# Tuning a nanobody against a PqqD family protein

The target is a PqqD family protein from Gemmatimonadota, or possibly one domain of it. The site pairs the exposed edge of a beta strand with a neighbouring, largely hydrophobic patch formed by helices.

Target sequence: MLPRPSESAIFRALPEGGVLFSTTSEVYFGVNTVGARIWELLPPATRTFDELCAALVADYSDVSAEVVRGDARRFLEQLAANGLVTPPRPEDDASDATRP

Starting nanobody: QVQLVESGGGLVQAGGSLRLSCAASGNLSNIKSVGWYRQTPGSQRELVATIAARNGVFAGNTNYVDSVKGRFTISGDNAKNTVYLQMSSLKPEDTAVYYCNLVKEITPLMQWASYWGQGTQVTVSS

Folding the sequences together gives this model.
């Protein structure tokens, strides 16, 4: 469900958010405090997108759940597009594969 | 995936001039700024000059560190996706590796991405 942090990504927390560095592309990315929190919540901290969003809604009570989900999805897409995360493992998919 | 290639460095006598070039390639959308930094052995990279991008054009505000004001000029050629640093009245303390830096804006959560070139040596002899 959720992608995992790439082993080639290095994260450093800062008061205003954080910096991600890709050792593969040698590119630095700045994130705000919400982005840094999403990064910290990636597996193994949470396993599913719904769990991640629930944690963010609890952290940011002044923001609607719809906005939280939209922002989180876009941020995860940006992480994937920049090689900062890897796809979920097959066993993670297998645990979610029992659909009706 | 932006790539930056610096050129134009070399050996020059004090009082001389050089023009550095930074050729950018790859996905050049949403550029916020391009800058020149320099580094001497044992020190951190320090800012030299920046130029802001406006509507995809290197024509916005420029900024310079005080030690180079009046001597260095940053400019862009949008047809060539290239930013220049024109250096005049060069001093031995300007000796350094000069690096090009390009910053893109992305989204509110992932605010920026920062790309670096591999550098070009400038050596100013007395």
């Amino acid at each position: 469900m959720l992608p995992r942090p790439s082993e080639s990504a290095i994260f450093r927390a800062l008061p205003e958010g954080g910096v991600l560095f890709s050792t593969t592309s040698e590119v630095y990315f700045g994130v705000n405090t919400v982005g840094a929190r999403i990064w910290e919540l990636l597996p193994p901290a949470t396993r599913t997108f719904d769990e991640l969003c629930a944690a963010l809604v609890a952290d940011y009570s002044d923001v609607s759940a719809e906005v939280v989900r939209g922002d989180a999805r876009r941020f995860l897409e940006q992480l994937a597009a920049n090689g900062l995360v890897t796809p979920p493992r097959p066993e993670d998919d297998a645990s979610d594969a029992t659909r009706p | 995936q932006v790539q930056l290639v610096e050129s134009g460095g070399g050996l020059v006598q004090a009082g001389g001039s050089l023009r550095l070039s930074c050729a950018a390639s790859g996905n050049l959308s949403n550029i916020k700024s391009v800058g020149w930094y320099r580094q001497t052995p044992g020190s951190q990279r320090e800012l030299v000059a920046t130029i802001a991008a406006r509507n995809g054009v290197f024509a916005g505000n420029t900024n310079y560190v005080d030690s180079v004001k009046g001597r260095f000029t940053i400019s862009g050629d949008n047809a060539k996706n290239t930013v220049y640093l024109q250096m005049s009245s060069l001093k031995p303390e300007d000796t350094a590796v000069y690096y090009c830096n390009l910053v893109k804006e992305i989204t509110p959560l992932m605010q920026w991405a920062s790309y670096w070139g591999q550098g070009t040596q400038v050596t100013v002899s007395s």

Numbering runs sequentially along each chain, without an antibody scheme, so every residue above 100 belongs to the binder. Its CDR3 loop lies along the target strand from Val27 to Val31 and reaches the helices around target Phe75 and Gln78.

Each round makes one or more substitutions in the template, the best design so far. All structures and effects on binding are computed predictions, not measurements.

## The CDR3 loop and the strand edge

Round 1. What do F58L, V103I, E105Y and T107P do together? Binder Phe58, Val103 and Glu105 have no steady contact with the target, while Thr107 rests against target Gln78.

Prediction: Affinity decreases sharply. Pro107 only grazes Gln78, the other new residues find no partner, and neighbouring Pro108 loses its backbone hydrogen bond to target Asn32. Consecutive prolines may distort the loop, though no single substitution can be blamed.

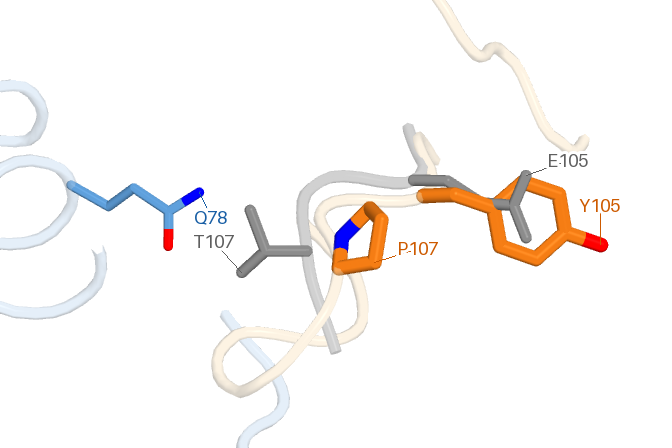
T107P and E105Y with target Gln78, showing old side chains in gray, new ones in orange and target residues in blue. These views use one predicted model apiece and draw its polar contacts as dashes; the text follows the consensus of the predictions, so the two can differ.

Round 2. How does the shorter amide of Q111N fare? Gln111 makes a backbone-to-backbone hydrogen bond with target Gly30 and leans on Asn32.

Prediction: A large decrease in affinity follows, and the nanobody can no longer be placed with confidence. Asparagine has less reach and is generally less comfortable in a strand, so it may unsettle the pairing.

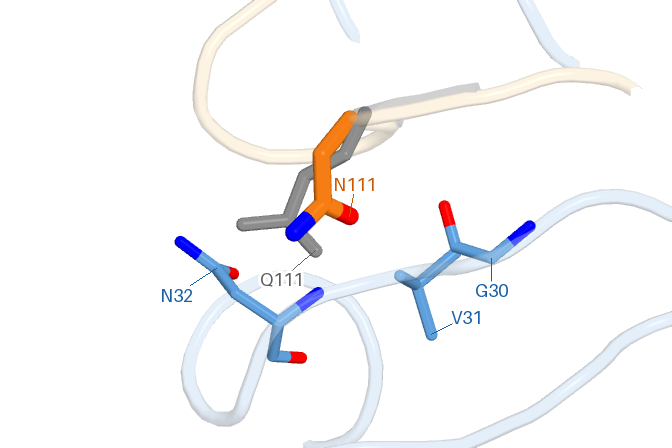
Q111N beside target Gly30, Val31 and Asn32.

Round 3. What about Q111P, which puts a ring in place of the same glutamine at target Gly30 and Asn32?

Prediction: Affinity decreases steeply. Pro111 and Met110 now touch target Val31, and Thr107 reaches Arg74, but position 111 loses its bond to Gly30. Proline has no backbone NH to donate, and the added packing probably cannot make up for broken strand pairing.

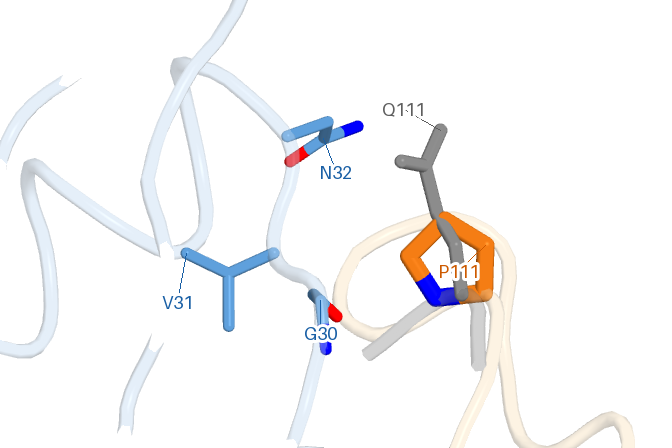
Q111P beside target Gly30, Val31 and Asn32.

Round 4. What happens with I106L, P108G, L109G and Q111D? Ile106 contacts target Gln78, Pro108 and Leu109 bond through their backbones to Asn32, and Gln111 pairs with Gly30. Leu109 also nestles against target Val34, Asp71 and Phe75.

Prediction: Affinity decreases greatly, leaving no reliable binding geometry. The glycines remove hydrophobic surface and probably loosen the loop, although their effect cannot be separated from the other changes.

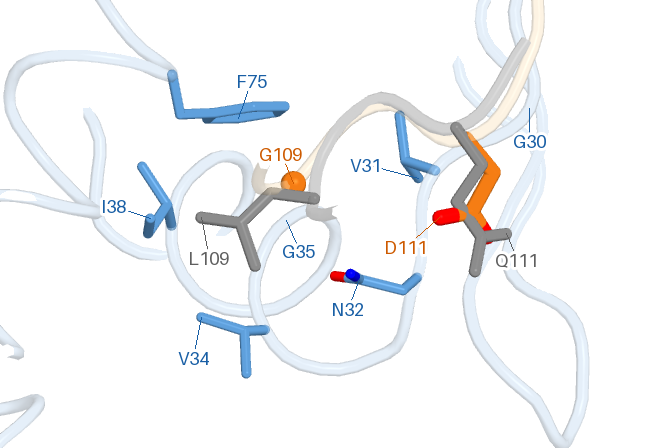
L109G and Q111D with nearby target residues, including Gly30, Asn32, Val34 and Phe75.

## The helical pocket and the backbone at Tyr28

Round 5. Does moving a branch point matter, as in L109I? Leu109 occupies the pocket lined by target Val34, Asp71 and Phe75, with its backbone bonded to Asn32.

Prediction: Affinity increases, and L109I enters the template. Ile109 keeps all those contacts and also packs against Asn32. Isoleucine has the same size and hydrophobic character but branches closer to the backbone, which seems to fit this pocket more snugly.

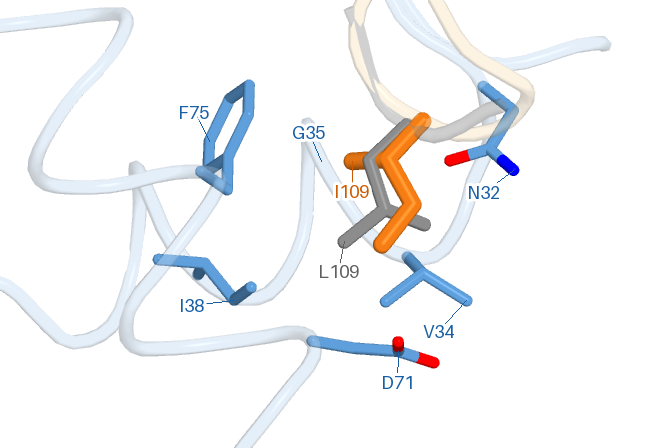
L109I among target Asn32, Val34, Gly35, Ile38, Asp71 and Phe75.

Round 6. What does the large aromatic ring of S114W bring? Ser114 meets the target through a main-chain hydrogen bond with Tyr28.

Prediction: There is a large decrease in affinity. Trp114 keeps the bond but gains no packing for its bulk. The contacts alone do not explain the loss.

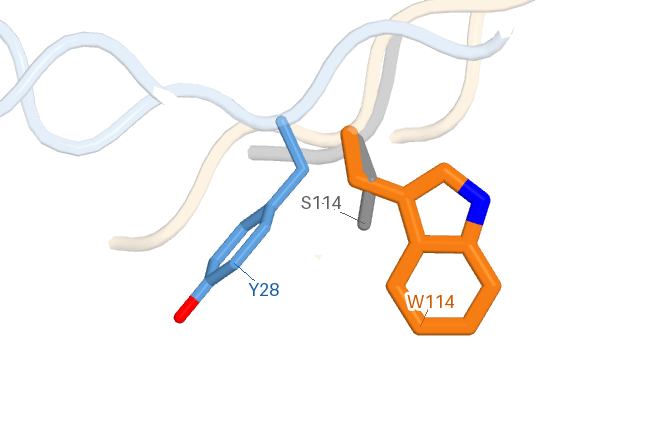
S114W next to target Tyr28.

Round 7. How does S114Y compare, replacing the same serine opposite target Tyr28?

Prediction: Affinity again decreases strongly relative to the template. The backbone bond persists, and Ile106 even settles more closely against target Gln78. Broad, rigid rings may be awkward at position 114, but no lost contact shows why.

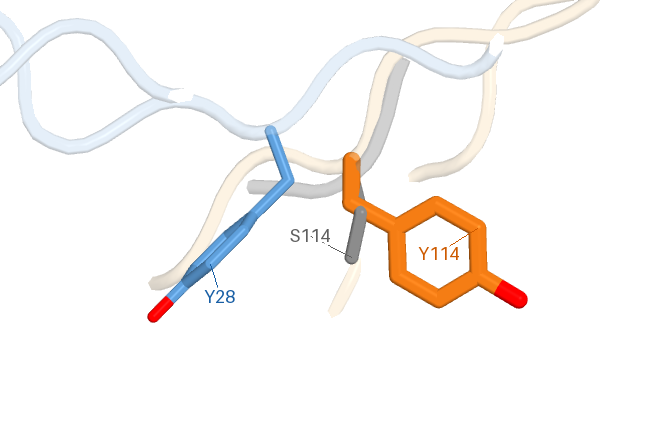
S114Y next to target Tyr28.

Round 8. What follows from I109T, which keeps the branching in a smaller, more polar side chain? Ile109 touches target Asn32, Val34, Asp71 and Phe75.

Prediction: Affinity decreases sharply. Thr109 retains the backbone bond to Asn32, but of its packing partners only Phe75 remains. Branching alone is apparently not enough, and the pocket likely needs isoleucine's nonpolar volume too.

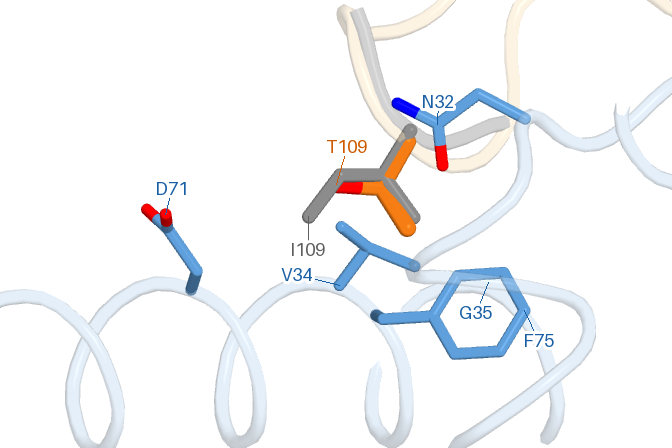
I109T among target Asn32, Val34, Gly35, Asp71 and Phe75.

## The rim at Gln78 and Asn32

Round 9. What is the effect of the polar substitution I106N? In the current template, Ile106 only brushes target Gln78.

Prediction: Affinity decreases by a wide margin. Asn106 brushes Gln78 much as before, so the contacts offer no explanation. A hydrophobic side chain here may help support the loop's own shape.

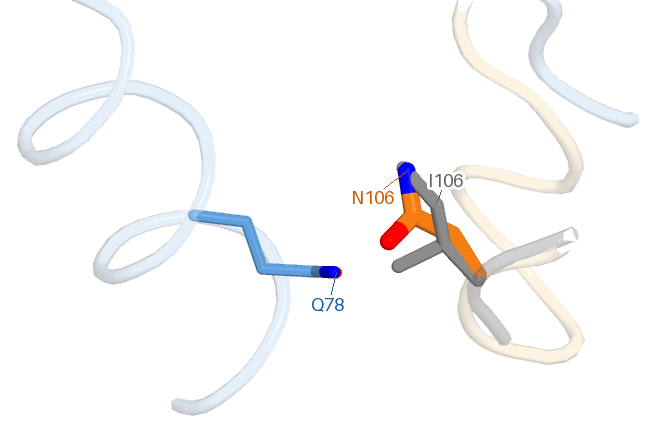
I106N near target Gln78.

Round 10. What happens when P108E trades a rigid ring for a flexible acid? Pro108 contributes a backbone hydrogen bond to target Asn32.

Prediction: An increase in affinity brings P108E into the template alongside L109I. Glu108 makes the same bond, with no new contact to account for the gain. Releasing proline's constraint might let the loop settle more comfortably.

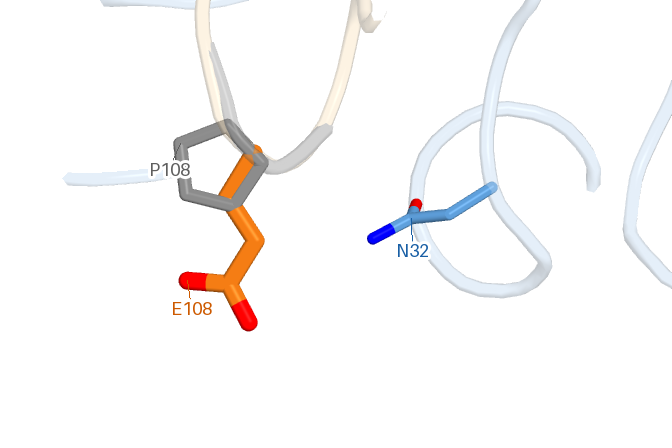
P108E beside target Asn32.

## The strand face and positions behind it

Round 11. How does the combination T107Q, Q111Y, W112S and A113L fare? Thr107 now hydrogen-bonds to target Gln78, while Gln111 and Trp112 pair with the backbone of Gly30. Trp112 also covers target Val19, Tyr28 and Phe29, and Ala113 touches Phe29.

Prediction: Affinity decreases heavily, and the binding arrangement becomes uncertain. Losing the tryptophan's broad surface is a plausible cause, but this round does not isolate it.

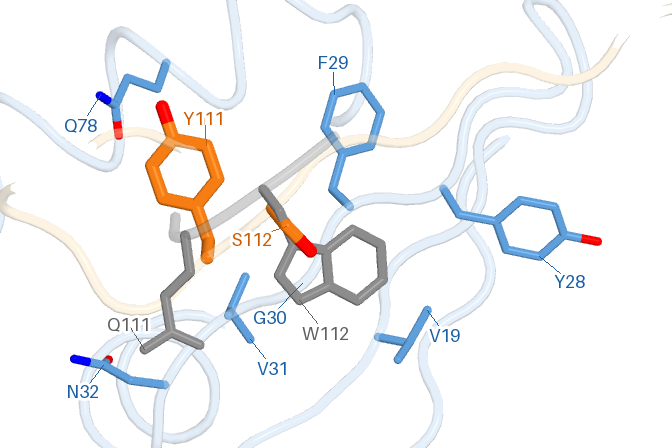
Q111Y and W112S laid onto the earlier design's pose, with target residues including Val19, Tyr28, Phe29, Gly30 and Asn32.

Round 12. Does shortening an acid with E105D make a difference? Glu105 has no lasting contact with the target.

Prediction: Affinity decreases. Asp105 also stays clear of the target, so any effect is presumably indirect, perhaps through aspartate's weaker preference for an extended backbone.

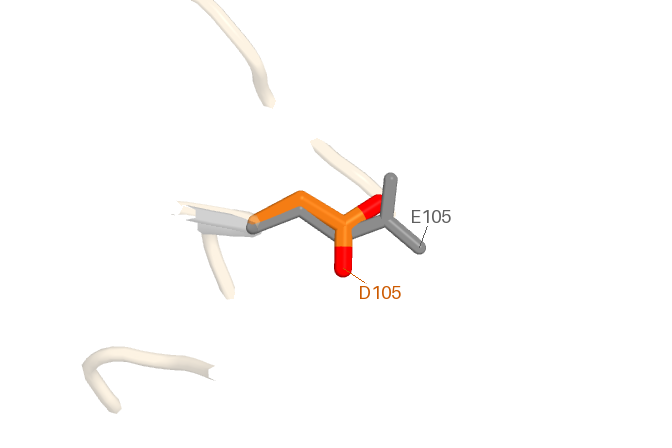
E105D, with no target residue close enough to be drawn.

Round 13. What does W112L do on its own? Trp112 spreads over target Val19, Tyr28, Phe29 and Gly30, and bonds to the Gly30 backbone.

Prediction: The decrease in affinity is large, and no dependable pose emerges. Because glycine has no side chain, Gly30 probably leaves a flat space that an indole ring covers well. Leucine is hydrophobic too, but lacks that breadth.

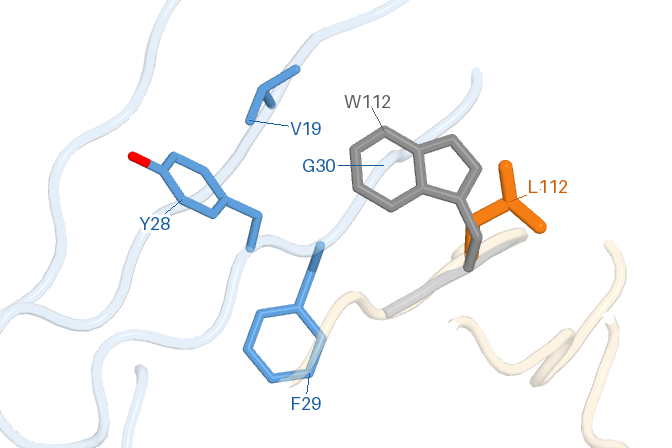
W112L with target Val19, Tyr28, Phe29 and Gly30.

Round 14. What about adding a positive charge to CDR2 with V57R? Binder Val57 makes no consistent contact with the target.

Prediction: Affinity is essentially unchanged, and the template keeps valine. Arg57 finds no partner either, as might be expected outside the interface.

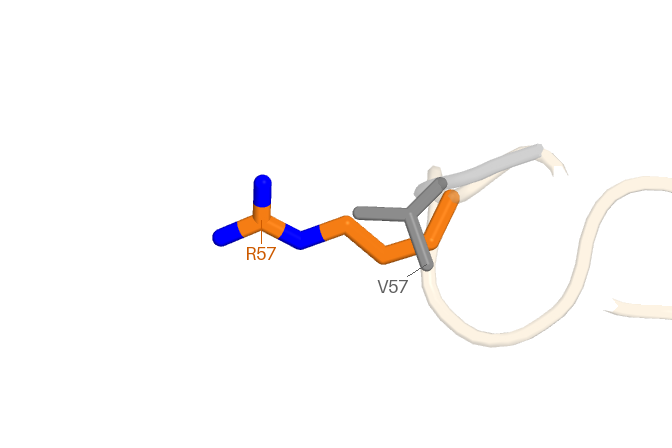
V57R, with no target residue near enough to be shown.

## Across the pocket, rim and strand

Round 15. What comes of combining V57K, T107D, I109L and Q111P? Binder Val57 is off the interface, Thr107 bonds to target Gln78, Ile109 fills the pocket by Phe75, and Gln111 pairs with Gly30.

Prediction: Affinity decreases steeply, with no trustworthy placement of the nanobody. The set reverses the favourable L109I and repeats the proline that was costly alone in round 3, so both probably contribute.

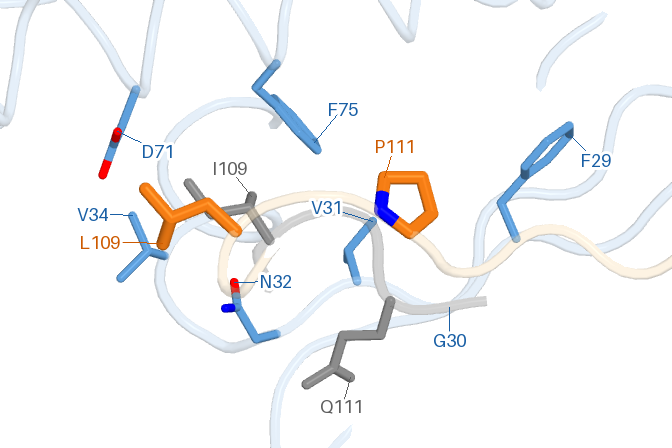
I109L and Q111P with target residues including Gly30, Asn32, Val34, Asp71 and Phe75.

Round 16. How does the pocket respond to the larger side chain of I109W? Ile109 sits against target Asn32, Val34, Asp71 and Phe75.

Prediction: Affinity decreases greatly. Yet Trp109 preserves those contacts and the backbone bond, and reaches target Ile38 and Ala72 as well. The ring may crowd the pocket or strain the loop: touching more residues need not mean fitting better.

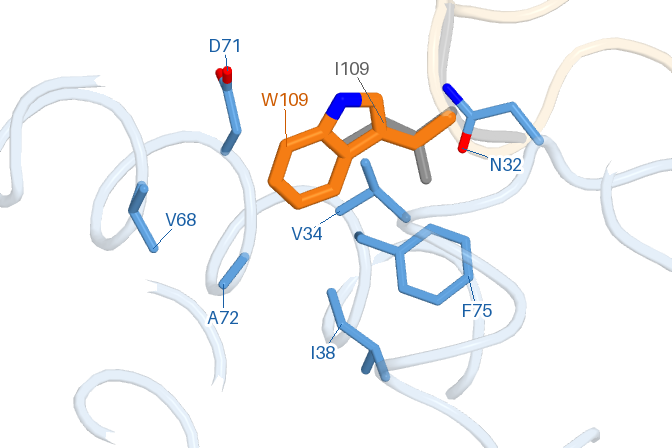
I109W among target Asn32, Val34, Ile38, Val68, Asp71, Ala72 and Phe75.

Round 17. What does a charge at the rim do, as in I106K? Ile106 now makes glancing contact with target Phe29 and Gln78.

Prediction: A sharp decrease in affinity comes with an uncertain pose. Together with I106N, this suggests that position 106 needs a nonpolar side chain, however lightly it touches the target.

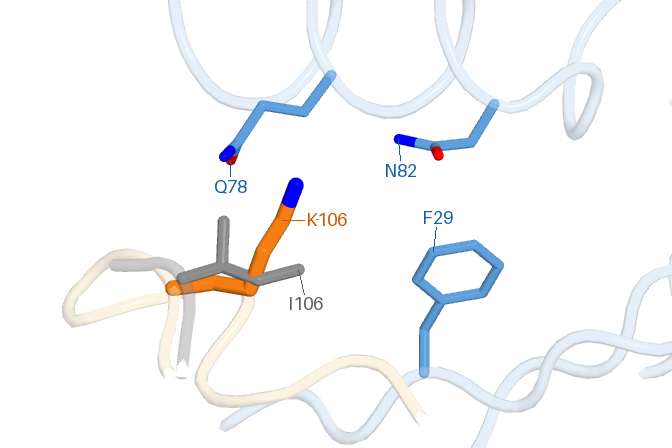
I106K near target Phe29, Gln78 and Asn82.

Round 18. What is the joint effect of T107H, I109M, S114Y and Y115F? Thr107 bonds to target Gln78, Ile109 occupies the pocket, Ser114 pairs with Tyr28, and Tyr115 rests on Val27.

Prediction: Affinity decreases strongly, and the complex cannot be modelled confidently. S114Y was unfavourable alone and is a reasonable suspect, but the other substitutions have no separate test.

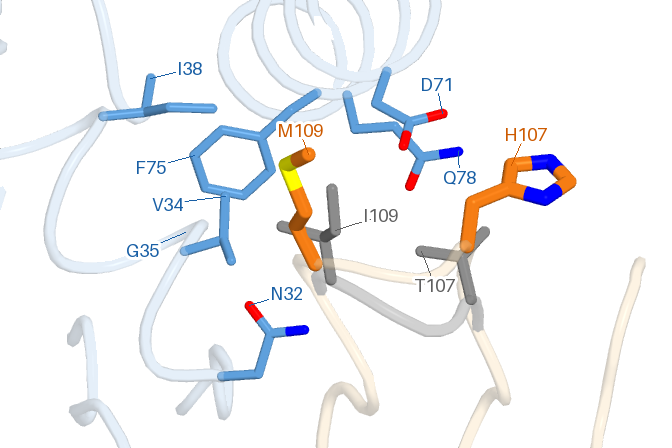
I109M and T107H with target residues including Asn32, Val34, Asp71, Phe75 and Gln78.

Round 19. What happens with S33E, I106L, T107S and S114M? Binder Ser33, in CDR1, has no steady target contact. Ile106 grazes target Phe29 and Gln78, Thr107 bonds to Gln78, and Ser114 pairs with Tyr28.

Prediction: Affinity increases, and all four substitutions join the template. Each new residue keeps its predecessor's contact pattern, so the contacts do not explain the gain, and no single change earns the credit. Leu106 conserves hydrophobicity and Ser107 a hydroxyl, while flexible Met114 may fit where aromatic rings do not.

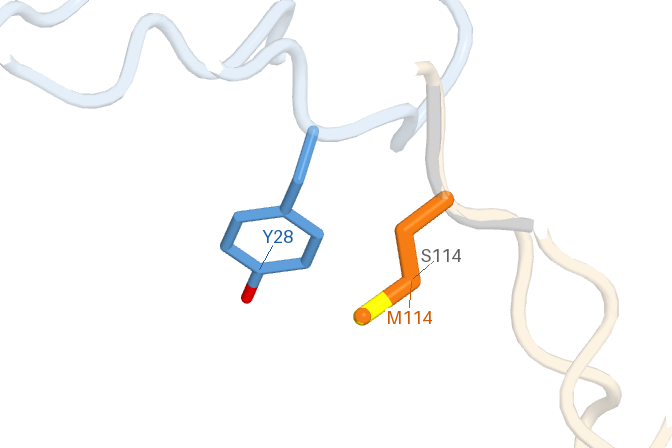
S114M next to target Tyr28.

## The whole interface

The round 19 design is the best overall, with a large increase in predicted affinity over the start and a confidently modelled interface. It carries S33E, I106L, T107S, P108E, L109I and S114M.

Final nanobody: QVQLVESGGGLVQAGGSLRLSCAASGNLSNIKEVGWYRQTPGSQRELVATIAARNGVFAGNTNYVDSVKGRFTISGDNAKNTVYLQMSSLKPEDTAVYYCNLVKELSEIMQWAMYWGQGTQVTVSS

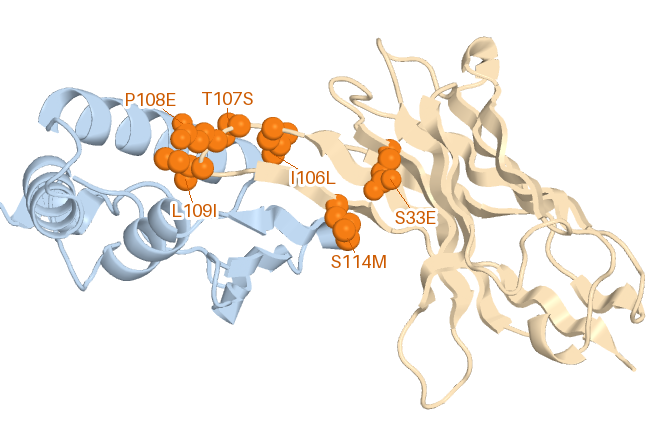
The final complex, with the target in pale blue, the binder in pale orange and side chains that differ from the start as orange spheres.

## What this target wants

The predictions favor a CDR3 that pairs with the target's exposed backbone: binder position 109 with Asn32, 111 and 112 with Gly30, and 114 with Tyr28. Along this stretch, they prefer glutamine at 111 to asparagine or proline. Position 114 accepts serine or, in the final combination, methionine, while tryptophan and tyrosine are disfavored.

Hydrophobic fit comes with that pairing. Isoleucine is the preferred residue at 109, where threonine appears too small and polar and tryptophan too large. At 112, the broad ring of tryptophan is favored over leucine. Met110, never substituted, bridges target Phe29 and the helix bearing Phe75, Gln78 and Leu79. Ala113, Tyr115 and Trp116 complete the packing against target Phe29, Val27 and Tyr28, respectively.

At the rim, the best-ranked designs keep an aliphatic residue at 106 and a small hydroxyl-bearing one at 107 for target Gln78. In the final model, binder Gln1 also hydrogen-bonds to target Asn82. Glutamate is preferred to proline at 108, even though it ends up near the like charge of target Asp71.

Above all, the predictions argue against disrupting the strand pairing, changing the size of the side chains at 109 and 112, or making position 106 polar.